# An antibody Fv against the helices of TraD

The starting design was an antibody Fv that sat against a helical surface of the conjugal transfer protein TraD. Every structure and effect described here was predicted, and none rests on a binding measurement.

Target sequence: MTQGHKREIHEKTILGGLIVKAGLKNADRAFLLGALIQASQIPVGTVEHDRLSALGTQAFRAEARARIKP

Starting design: VH: EVQLVESGGGLVQPGRSLRLSCTASGFTFSNYIMSWVRQAPGKGLEWVAEIQMGGNPEHTEYAESVKGRFTISRDDSKSIVYLQMNSLRTEDTALYYCTRLKIKLIGWTDERAQYFDVWGKGTTVTVSS VL: DIQMTQSPSSVSASVGDRVTITCRASQSIDSALNWYQQKPGKAPKLLIYAASTLQSGVPSRFSGSGSGTDFTLTISSLQPEDFASYFCQQYYSHGFTFGGGTKVEME

Co-folded model of the target and the binder:
Amino acid sequence: MTQGHKREIHEKTILGGLIVKAGLKNADRAFLLGALIQASQIPVGTVEHDRLSALGTQAFRAEARARIKP
Amino acid sequence: EVQLVESGGGLVQPGRSLRLSCTASGFTFSNYIMSWVRQAPGKGLEWVAEIQMGGNPEHTEYAESVKGRFTISRDDSKSIVYLQMNSLRTEDTALYYCTRLKIKLIGWTDERAQYFDVWGKGTTVTVSS
Amino acid sequence: DIQMTQSPSSVSASVGDRVTITCRASQSIDSALNWYQQKPGKAPKLLIYAASTLQSGVPSRFSGSGSGTDFTLTISSLQPEDFASYFCQQYYSHGFTFGGGTKVEME
């Protein structure tokens, strides 16, 4: 397996983790793809793009906040 | 220009209350997590409180040293974050900075950098008898 | 909470000197460490995040290294504008913890 192939698998794994974080692990895959296609049509710099980015940012922060030292 | 301007500091006696304000400009305030960080005279920095961005249930977090006495809140319509400080103690004496939290994904990893990318000039709180 | 121990507390140095500042975490924080610069009378400014990544606009004479518990900030050739205090800060868990700071002052 080449280094480029290992990198591609890793990148796909990271992207798949976002689906799980969003609570969509068990979602219909046609629905999931459709939602992602809609997201891809939202231009960077628009109010809607900024709103969605803020949602993701809050979720990342919530994960960090949940990382509690025993 | 992205800017945070704190106000409301002053000299108060122990046991009294103060309310700090931080006015934000130059960015979409409601999309950012905001914090307060303080610095006692001649000392290091101490994170004090955090408030999640608007549009979701409000979540706050506090340093153990201020929990139960301080309350962070925000008014997204005015782009202001507040710190209500009750039951003040001499050890609360510090310069209080309003800060904006940035979360940045690090390449193709699970890691997310979290840092204070914008700071105000601070407002001084002195608690003494 | 994760304790951050920073050393030395102060350094006397001259322009052109190599300055090394260390920060130690009380437990592994992977690479979840920032470095800030604070000039007298000013708010802190981010220099480095993720232990070793330079923030945009920060001169390349600043570098960070380390992971786990031991971290280093290096200024390869001190400039007049680098006399300031430097703070590390962990972001591994909630409650962000700062080191006690290192003051770099003119000899």
């Amino acid at each position: 397996m080449t280094q480029g192939h290992k990198r591609e698998i890793h990148e796909k794994t990271i992207l798949g983790g976002l689906i799980v974080k969003a609570g969509l692990k068990n979602a219909d895959r046609a629905f999931l793809l459709g939602a992602l296609i809609q997201a891809s049509q939202i231009p960077v710099g628009t109010v809607e793009h900024d709103r969605l980015s803020a949602l993701g940012t809050q979720a990342f922060r919530a994960e960090a906040r949940a990382r509690i030292k025993p | 220009e992205v800017q945070l301007v704190e106000s409301g500091g002053g000299l108060v006696q122990p046991g009294r209350s103060l309310r700090l304000s931080c006015t934000a400009s130059g960015f979409t305030f409601s999309n950012y997590i905001m914090s307060w960080v303080r610095q006692a005279p001649g000392k290091g920095l101490e994170w004090v409180a955090e408030i999640q961005m608007g549009g979701n249930p409000e979540h706050t977090e506090y340093a153990e040293s201020v929990k139960g006495r301080f309350t962070i809140s925000r008014d997204d319509s005015k782009s202001i974050v507040y710190l209500q400080m009750n039951s003040l103690r001499t050890e609360d004496t510090a310069l209080y900075y309003c800060t904006r939290l940035k979360i940045k994904l690090i390449g193709w990893t699970d890691e997310r950098a979290q840092y204070f990318d914008v700071w105000g000039k601070g407002t001084t709180v002195t608690v003494s008898s | 909470d994760i304790q951050m121990t920073q050393s030395p507390s102060s350094v006397s140095a001259s322009v052109g000197d190599r300055v090394t500042i260390t920060c130690r975490a009380s437990q592994s924080i992977d690479s979840a460490l920032n470095w800030y610069q604070q000039k007298p009378g000013k708010a802190p400014k981010l220099l480095i995040y993720a232990a070793s990544t330079l923030q945009s606009g920060v001169p390349s004479r600043f570098s960070g290294s380390g992971s786990g518990t031991d971290f280093t900030l290096t200024i390869s050739s001190l400039q007049p504008e680098d006399f300031a205090s430097y703070f590390c800060q962990q972001y591994y868990s909630h409650g962000f913890t700062f080191g006690g700071g290192t003051k770099v002052e003119m000899e």

Binder residues carry the prefix H: or L: for the heavy or light chain, and target residues have none. Numbering runs sequentially along each chain and follows no antibody scheme.

The Fv gathered around Arg61, which was touched by H:Ile33, H:Glu50, H:Leu101, H:Ile103, H:Gln114 and L:Phe96. Nearby, Arg65 paired with H:Glu50 and H:Glu61. CDR-H3 lay over Phe60 and extended H:Trp108 to the helix bearing His10 to Leu15, while the light chain reached Arg67 and Lys69. Each mutant was built from, and compared with, the best design so far, called the reference.

## The surface around Arg61

The first mutant combined H:E50T, L:Y92R and L:G95A. H:Glu50 had formed salt bridges with Arg61 and Arg65, L:Tyr92 had rested against Arg67 with a backbone hydrogen bond, and L:Gly95 had grazed Arg61. Together the swaps were predicted to weaken binding greatly. The mutant could not be placed reliably on the target. Removing an acid and adding a base beside several arginines was probably unfavorable, though no single swap could be blamed.

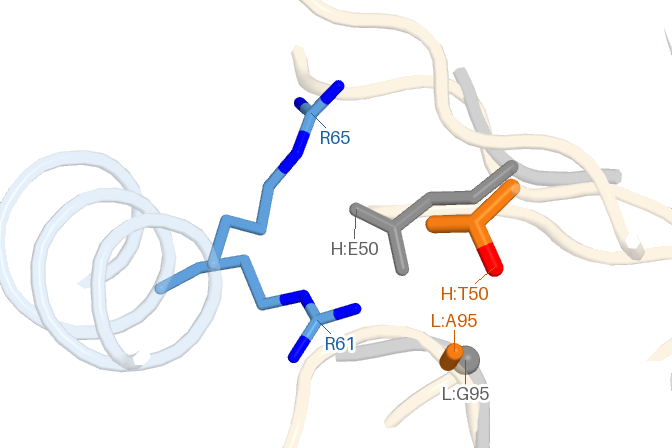
H:E50T and L:G95A are laid onto the earlier pose near Arg61 and Arg65, with old side chains gray, new ones orange and target residues blue. Each close-up shows one of several predicted models, with close polar atoms joined by dashes; the description keeps to bonds found in a majority of the models.

H:I103D replaced an isoleucine that had packed against Thr57, Phe60 and Arg61. This swap was predicted to weaken binding, and it gave no dependable pose. An acid near an arginine can look attractive, but aspartate offers little nonpolar surface and is costly to strip of water, which may have mattered more here.

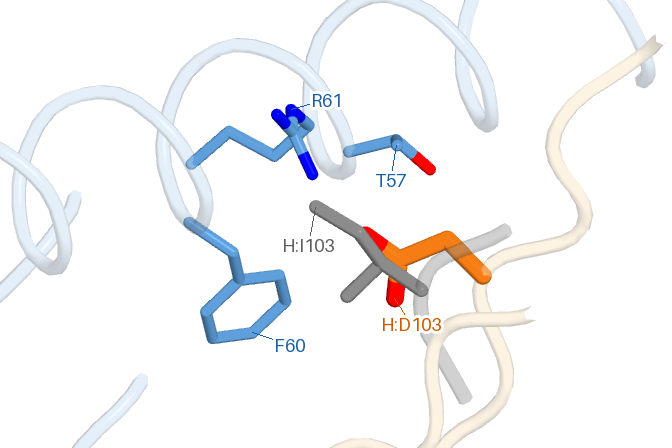
H:I103D is shown with Thr57, Phe60 and Arg61.

H:Q114E changed a glutamine that had hydrogen-bonded to Arg61. The swap was predicted to strengthen binding greatly, and the mutant became the reference. H:Glu114 lay against Arg61 and formed a salt bridge with it. The pose also shifted, giving H:Gln52 a hydrogen bond to Gln58 and bringing L:Tyr92 onto Ile68. Glutamate has nearly the shape of glutamine, so it probably added a complementary charge where a polar group already fitted.

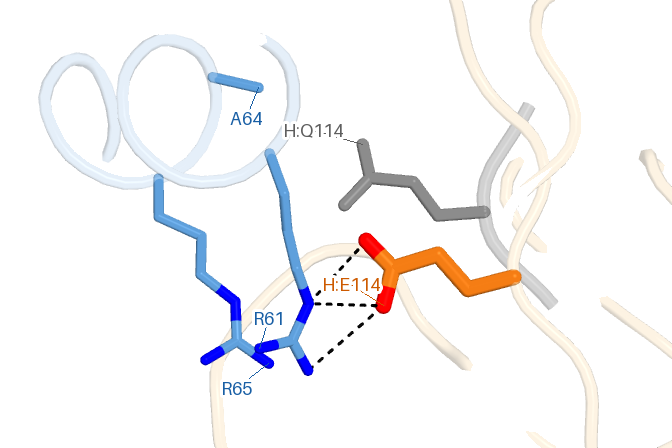
H:Q114E is shown with Arg61, Ala64 and Arg65.

## CDR-H2 and the tip of CDR-H3

H:Q52L exchanged the glutamine that now hydrogen-bonded to Gln58. Predicted binding weakened. Leucine made contact with Gln58, Arg61 and Arg65, but the pose moved, H:Glu114 no longer packed against Arg61, and a salt bridge between H:Asp110 and Lys21 was lost. The added nonpolar contact apparently did not repay the disturbance to this polar region.

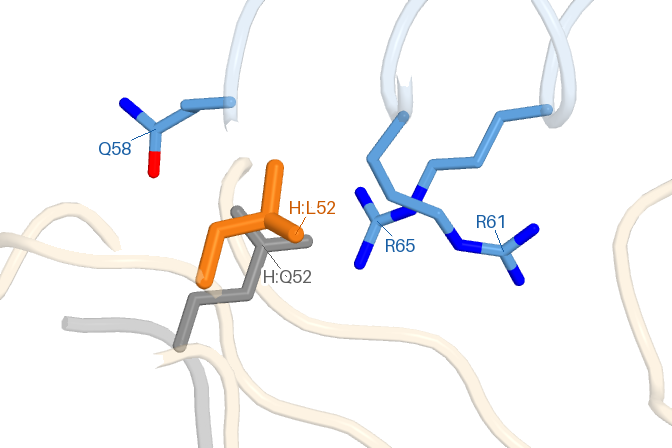
H:Q52L appears beside Gln58, Arg61 and Arg65.

The next mutant carried H:G55V, H:W108D and L:H94Y. H:Gly55 had made no lasting contact, and L:His94 had touched and hydrogen-bonded to Arg65. H:Trp108 had covered Glu11, Ile14 and Leu15, with a hydrogen bond to Glu11 and a backbone one to His10. The combination was predicted to weaken binding. H:Asp108 reached only Ile14, L:Tyr94 stayed on Arg65 without the hydrogen bond, and H:Val55 remained free of the target. Loss of the broad indole ring was a plausible cause, but this mutant did not separate the swaps.

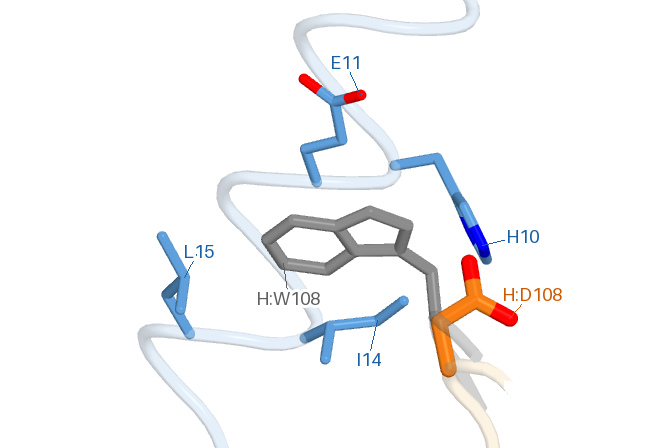
H:W108D appears beside His10, Glu11, Ile14 and Leu15.

H:M53S shortened a methionine that had leaned on Gln58. It was predicted to leave binding about the same, and methionine was retained. Serine hydrogen-bonded to Gln58, and H:Asn31, H:Ile33 and H:Ile103 also gained contact with that residue. Meanwhile H:Gln52 lost its bond to Gln58, and H:Asp110 its bridge to Lys21. The gains and losses seem to have cancelled.

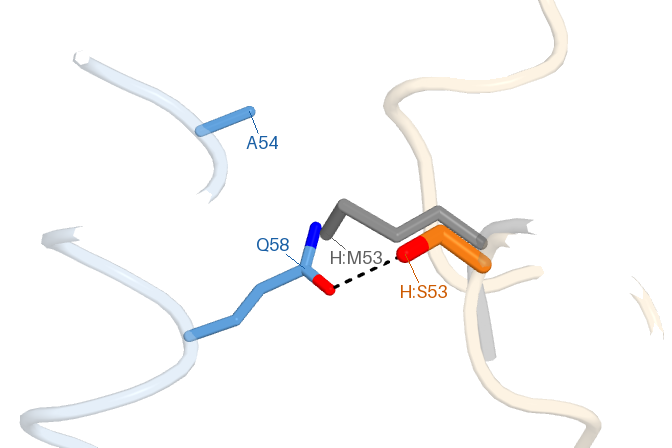
H:M53S is drawn with Ala54 and Gln58.

## Along the helix from Ala54 to Arg67

H:R112V replaced an arginine that had lain against Arg61 and Ala64, close to the like charge of Arg65. The swap was predicted to strengthen binding and joined H:Q114E in the reference. Valine settled against Phe60 and Arg61. Elsewhere in the loop, H:Glu111 gained a salt bridge to Arg67 and H:Asp110 a backbone hydrogen bond to it, although H:Asp110 also came near the acidic Glu63. Relief of repulsion among arginines, together with compact nonpolar packing, was the likely benefit.

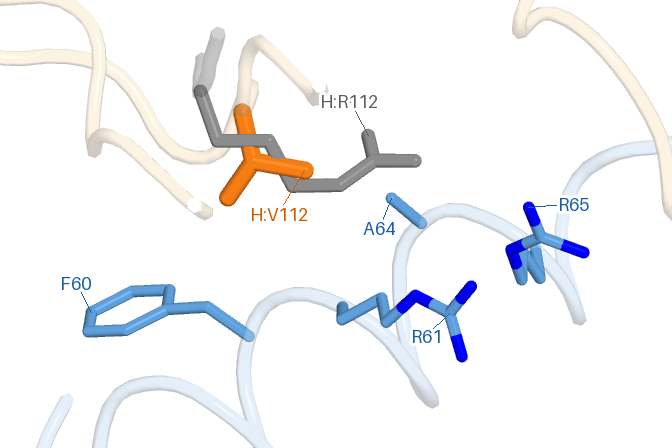
H:R112V is drawn with Phe60, Arg61, Ala64 and Arg65.

H:G54F put an aromatic ring where glycine had held no persistent contact. Predicted binding was essentially unchanged, and the reference stood. The phenylalanine reached Ala54 and Leu55, but this peripheral contact apparently added little.

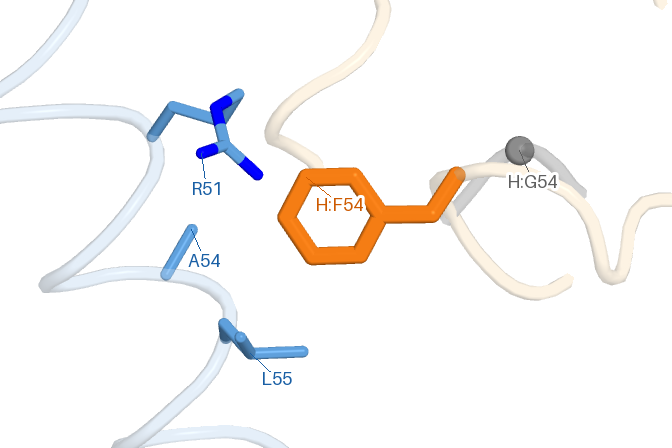
H:G54F is shown near Arg51, Ala54 and Leu55.

## The patch from His10 to Leu15

Another mutant joined H:G55V, H:W108D and L:Y91F. H:Gly55 had been clear of the target, H:Trp108 had spanned the patch from His10 to Leu15, and L:Tyr91 had only brushed Arg65. The set was predicted to weaken binding. H:Asp108 again kept only Ile14, H:Val55 skimmed Leu55, and L:Phe91 had no stable partner. The largest change in contacts was at heavy position 108, which made it the leading suspect.

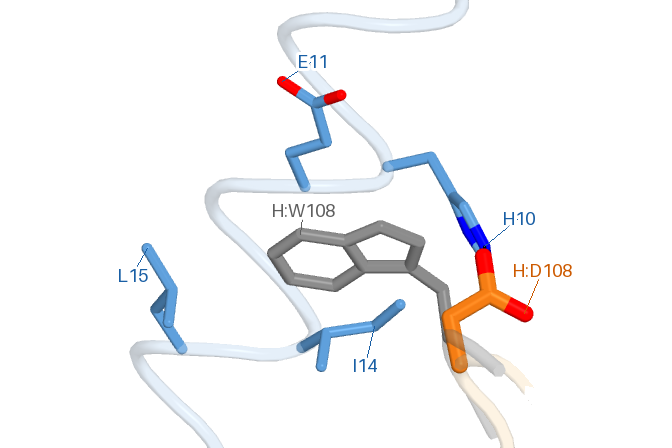
H:W108D is shown facing His10, Glu11, Ile14 and Leu15.

H:W108D was then made alone, removing the ring that had covered Glu11, Ile14 and Leu15. By itself it was predicted to weaken binding. Aspartate hydrogen-bonded to His10 and touched Ile14, but left Glu11 and Leu15 uncovered. This swap could therefore account for the result of the preceding triple mutant. A small, charged side chain was presumably a poor substitute for a wide aromatic face on this partly hydrophobic patch.

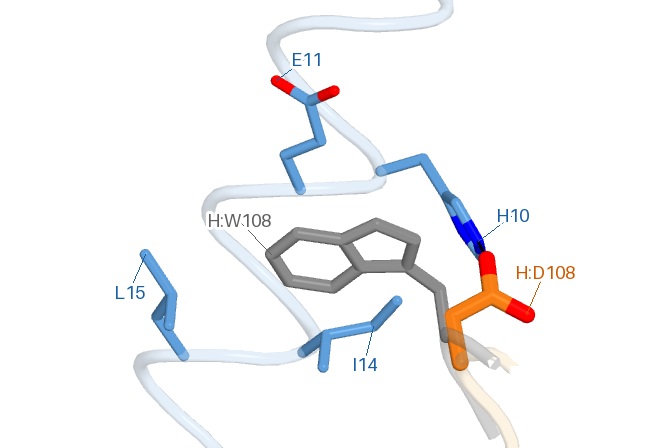
The single swap H:W108D is drawn with His10, Glu11, Ile14 and Leu15.

## Packing around Gln58 and Phe60

H:M53N, H:L105R and L:Y91W were introduced together. H:Met53 had contacted Ala54 and Gln58, H:Leu105 had rested on Phe60, and L:Tyr91 had grazed Arg65. They were predicted to weaken binding sharply. H:Asn53 hydrogen-bonded to Gln58, H:Arg105 still lay on Phe60, and L:Trp91 hardly reached Arg65. Further along CDR-H3, H:Trp108 lost its bond to His10 and its packing on Glu11, and H:Asp110 lost its bond to Arg67. A long, charged residue on Phe60 may have unsettled the loop, though the other swaps could have contributed.

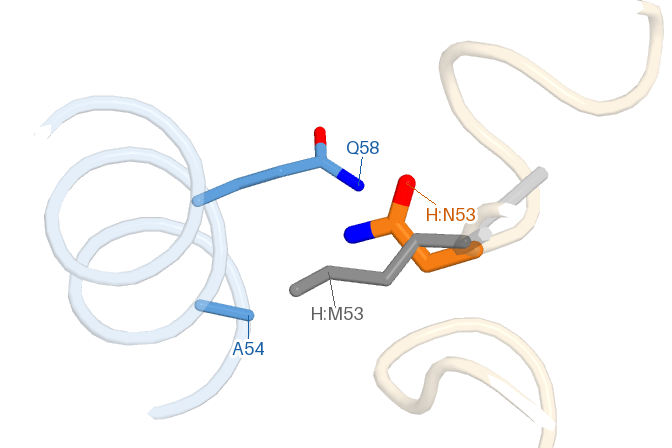
H:M53N appears with Ala54 and Gln58.

H:I33Y, H:L105I and L:S93T formed the next mutant. H:Ile33 had packed against Arg61 and H:Leu105 against Phe60, while L:Ser93 had made only glancing contact with Arg65. The trio was predicted to strengthen binding, and all three swaps passed into the reference. Each new residue kept its predecessor's partner, and H:Gln52 lost its hydrogen bond to Gln58. These contacts did not explain the gain.

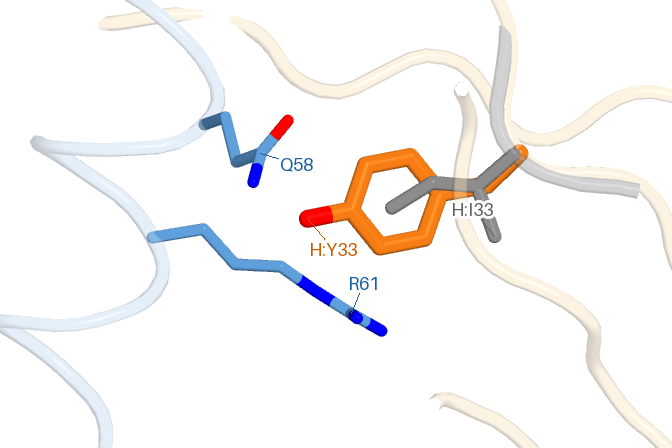
H:I33Y appears with Gln58 and Arg61.

H:G54F was tried on this new reference, where the glycine still lacked a steady partner. It was predicted to make no appreciable difference to binding and was not kept. This time the ring found no lasting contact, consistent with a position that had room for bulk but little use for it.

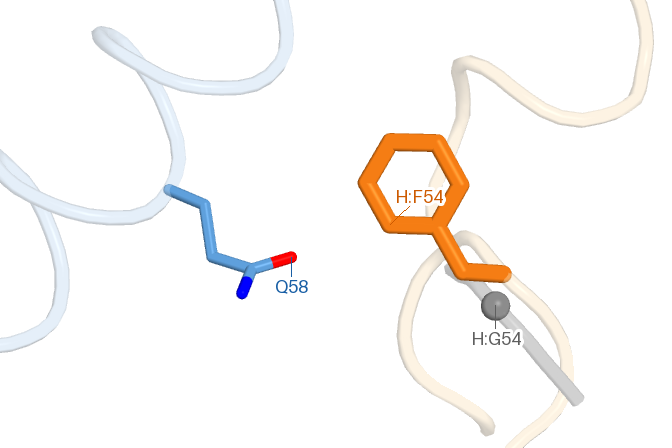
H:G54F is drawn with Gln58.

The following mutant combined H:I105L, H:W108D and L:G95P. H:Ile105 had sat on Phe60, H:Trp108 had held its patch from His10 to Leu15, and L:Gly95 had made no regular contact. A large weakening of binding was predicted. H:Leu105 stayed on Phe60, H:Asp108 touched only Ile14, and L:Pro95 remained off the target. H:Asp110 also lost its backbone bond to Arg67. The missing tryptophan probably explained part of the effect, and the leucine or the backbone restraint of proline may have added to it.

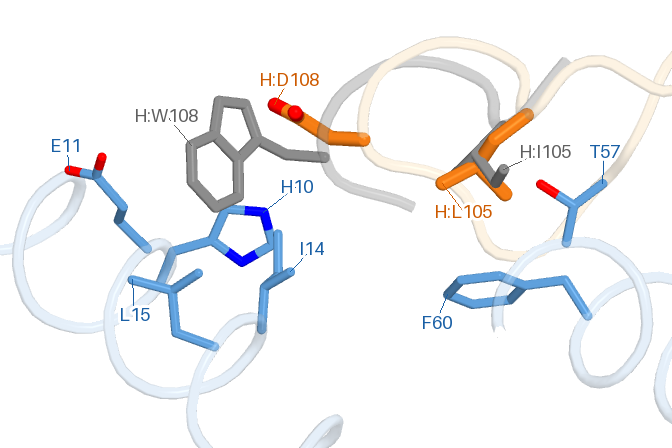
H:W108D and H:I105L are shown with His10, Glu11, Ile14, Leu15, Thr57 and Phe60.

H:Y33I restored isoleucine in place of the tyrosine lying against Arg61. Predicted binding stayed about level, so the reference kept tyrosine. Isoleucine contacted Arg61 as well, suggesting that either side chain supplied enough surface and that H:I33Y had not been essential to the earlier gain.

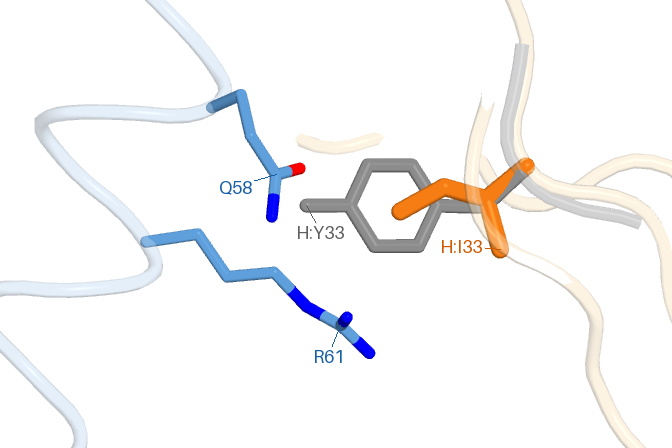
H:Y33I is shown beside Gln58 and Arg61.

H:I105L restored leucine in place of the isoleucine lying against Phe60. This reversal was predicted to weaken binding, and isoleucine stayed. Leucine also touched Phe60, so the contacts offered no explanation. Isoleucine branches closer to the backbone and may have fitted the ring or steadied the loop better. The result pointed to H:L105I as a contributor to the gain of its triple mutant.

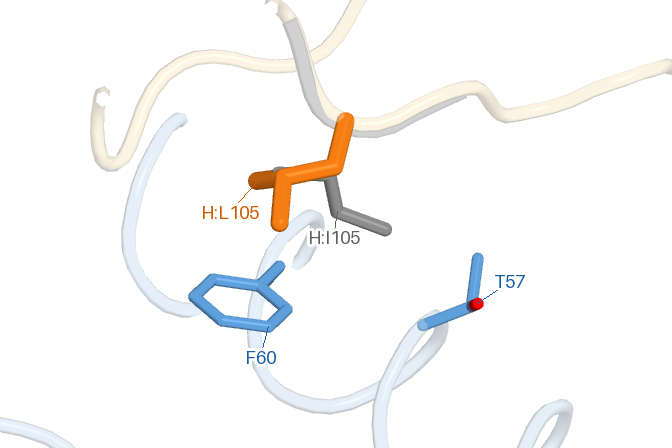
H:I105L is shown beside Thr57 and Phe60.

## CDR-H3 across the target helices

H:I103F enlarged a side chain that had packed against Thr57 and Arg61. The swap was predicted to weaken binding. Phenylalanine kept both partners and H:Tyr33 gained contact with Gln58, but H:Val112 came away from Arg61. The ring may have crowded its neighbors. Since aspartate had also fared worse here, the position appeared to favor a nonpolar side chain of moderate size.

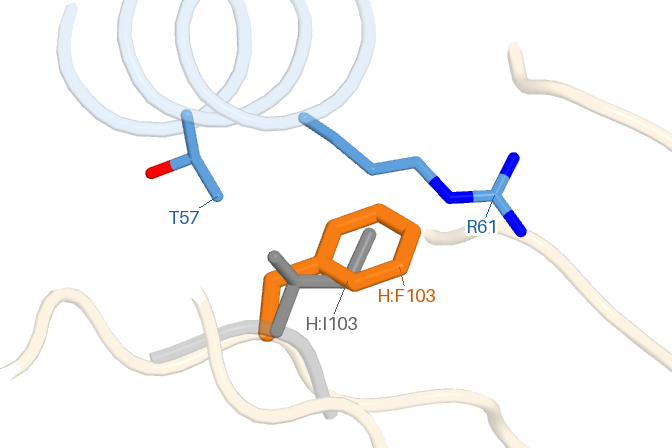
H:I103F is drawn with Thr57 and Arg61.

H:Q52H, H:W108R and H:T109V were made in one mutant. H:Gln52 had lightly touched Gln58, and H:Thr109 had skimmed Ile14 and Phe60. H:Trp108 had hydrogen-bonded to His10 and Glu11 while covering Glu11, Ile14 and Leu15. The swaps were predicted to weaken binding greatly. H:Arg108 retained only Ile14, H:His52 just reached Arg61, and H:Val109 had no consistent contact. Arginine seemed no better able than aspartate to replace the indole, although its share of the effect was not isolated.

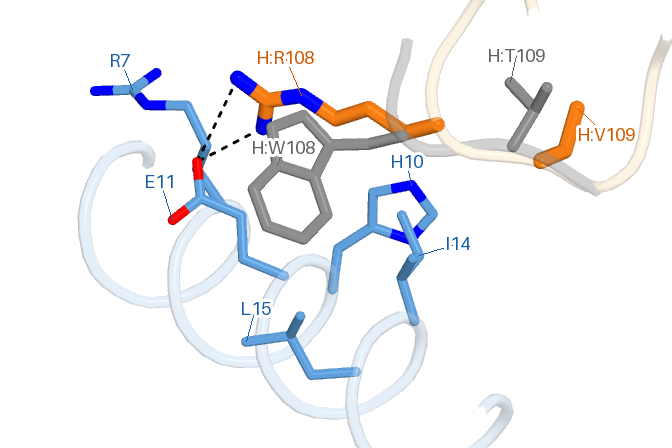
H:W108R and H:T109V are drawn with Arg7, His10, Glu11, Ile14 and Leu15.

## The interface as a whole

The best design carried H:I33Y, H:L105I, H:R112V, H:Q114E and L:S93T. It was predicted to bind far more strongly than the starting design, with moderate confidence in the modelled interface.

Final design: VH: EVQLVESGGGLVQPGRSLRLSCTASGFTFSNYYMSWVRQAPGKGLEWVAEIQMGGNPEHTEYAESVKGRFTISRDDSKSIVYLQMNSLRTEDTALYYCTRLKIKIIGWTDEVAEYFDVWGKGTTVTVSS VL: DIQMTQSPSSVSASVGDRVTITCRASQSIDSALNWYQQKPGKAPKLLIYAASTLQSGVPSRFSGSGSGTDFTLTISSLQPEDFASYFCQQYYTHGFTFGGGTKVEME

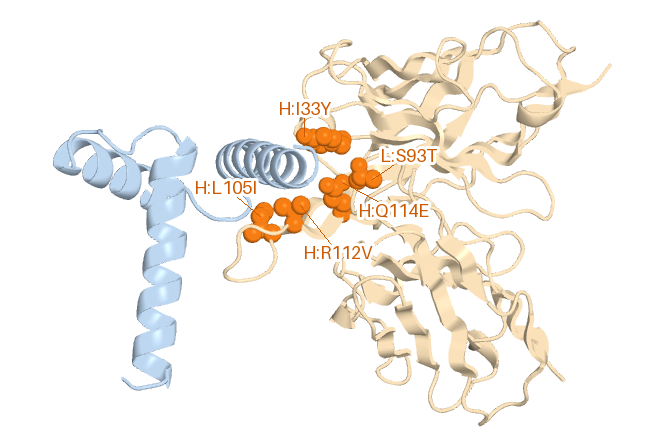
The final complex is shown with the target pale blue, the binder pale orange and the side chains that differ from the start as orange spheres.

The predictions favored a binder that met Arg61 and Arg65 with well-placed acids. In the final design H:Glu114 bridged both, supported by H:Glu50 on Arg61 and H:Glu61 on Arg65, while H:Asp110 paired with Lys21. Over Thr57, Phe60 and Arg61 they favored compact, branched nonpolar residues, namely H:Ile103, H:Ile105 and H:Val112. On the patch from His10 to Leu15 they favored H:Trp108, which combined broad packing with hydrogen bonding.

Heavy positions 33, 53 and 54 tolerated the single swaps tried, whereas heavy position 52 did better with glutamine than with leucine. The predictions argued against arginine at heavy position 112, beside the target's own arginines, and against aspartate or a bulky ring at heavy position 103. They also argued against trading H:Trp108 for a charged residue. Even on this arginine-rich surface, an added acid was favored only where it replaced a polar contact and left the nonpolar packing in place.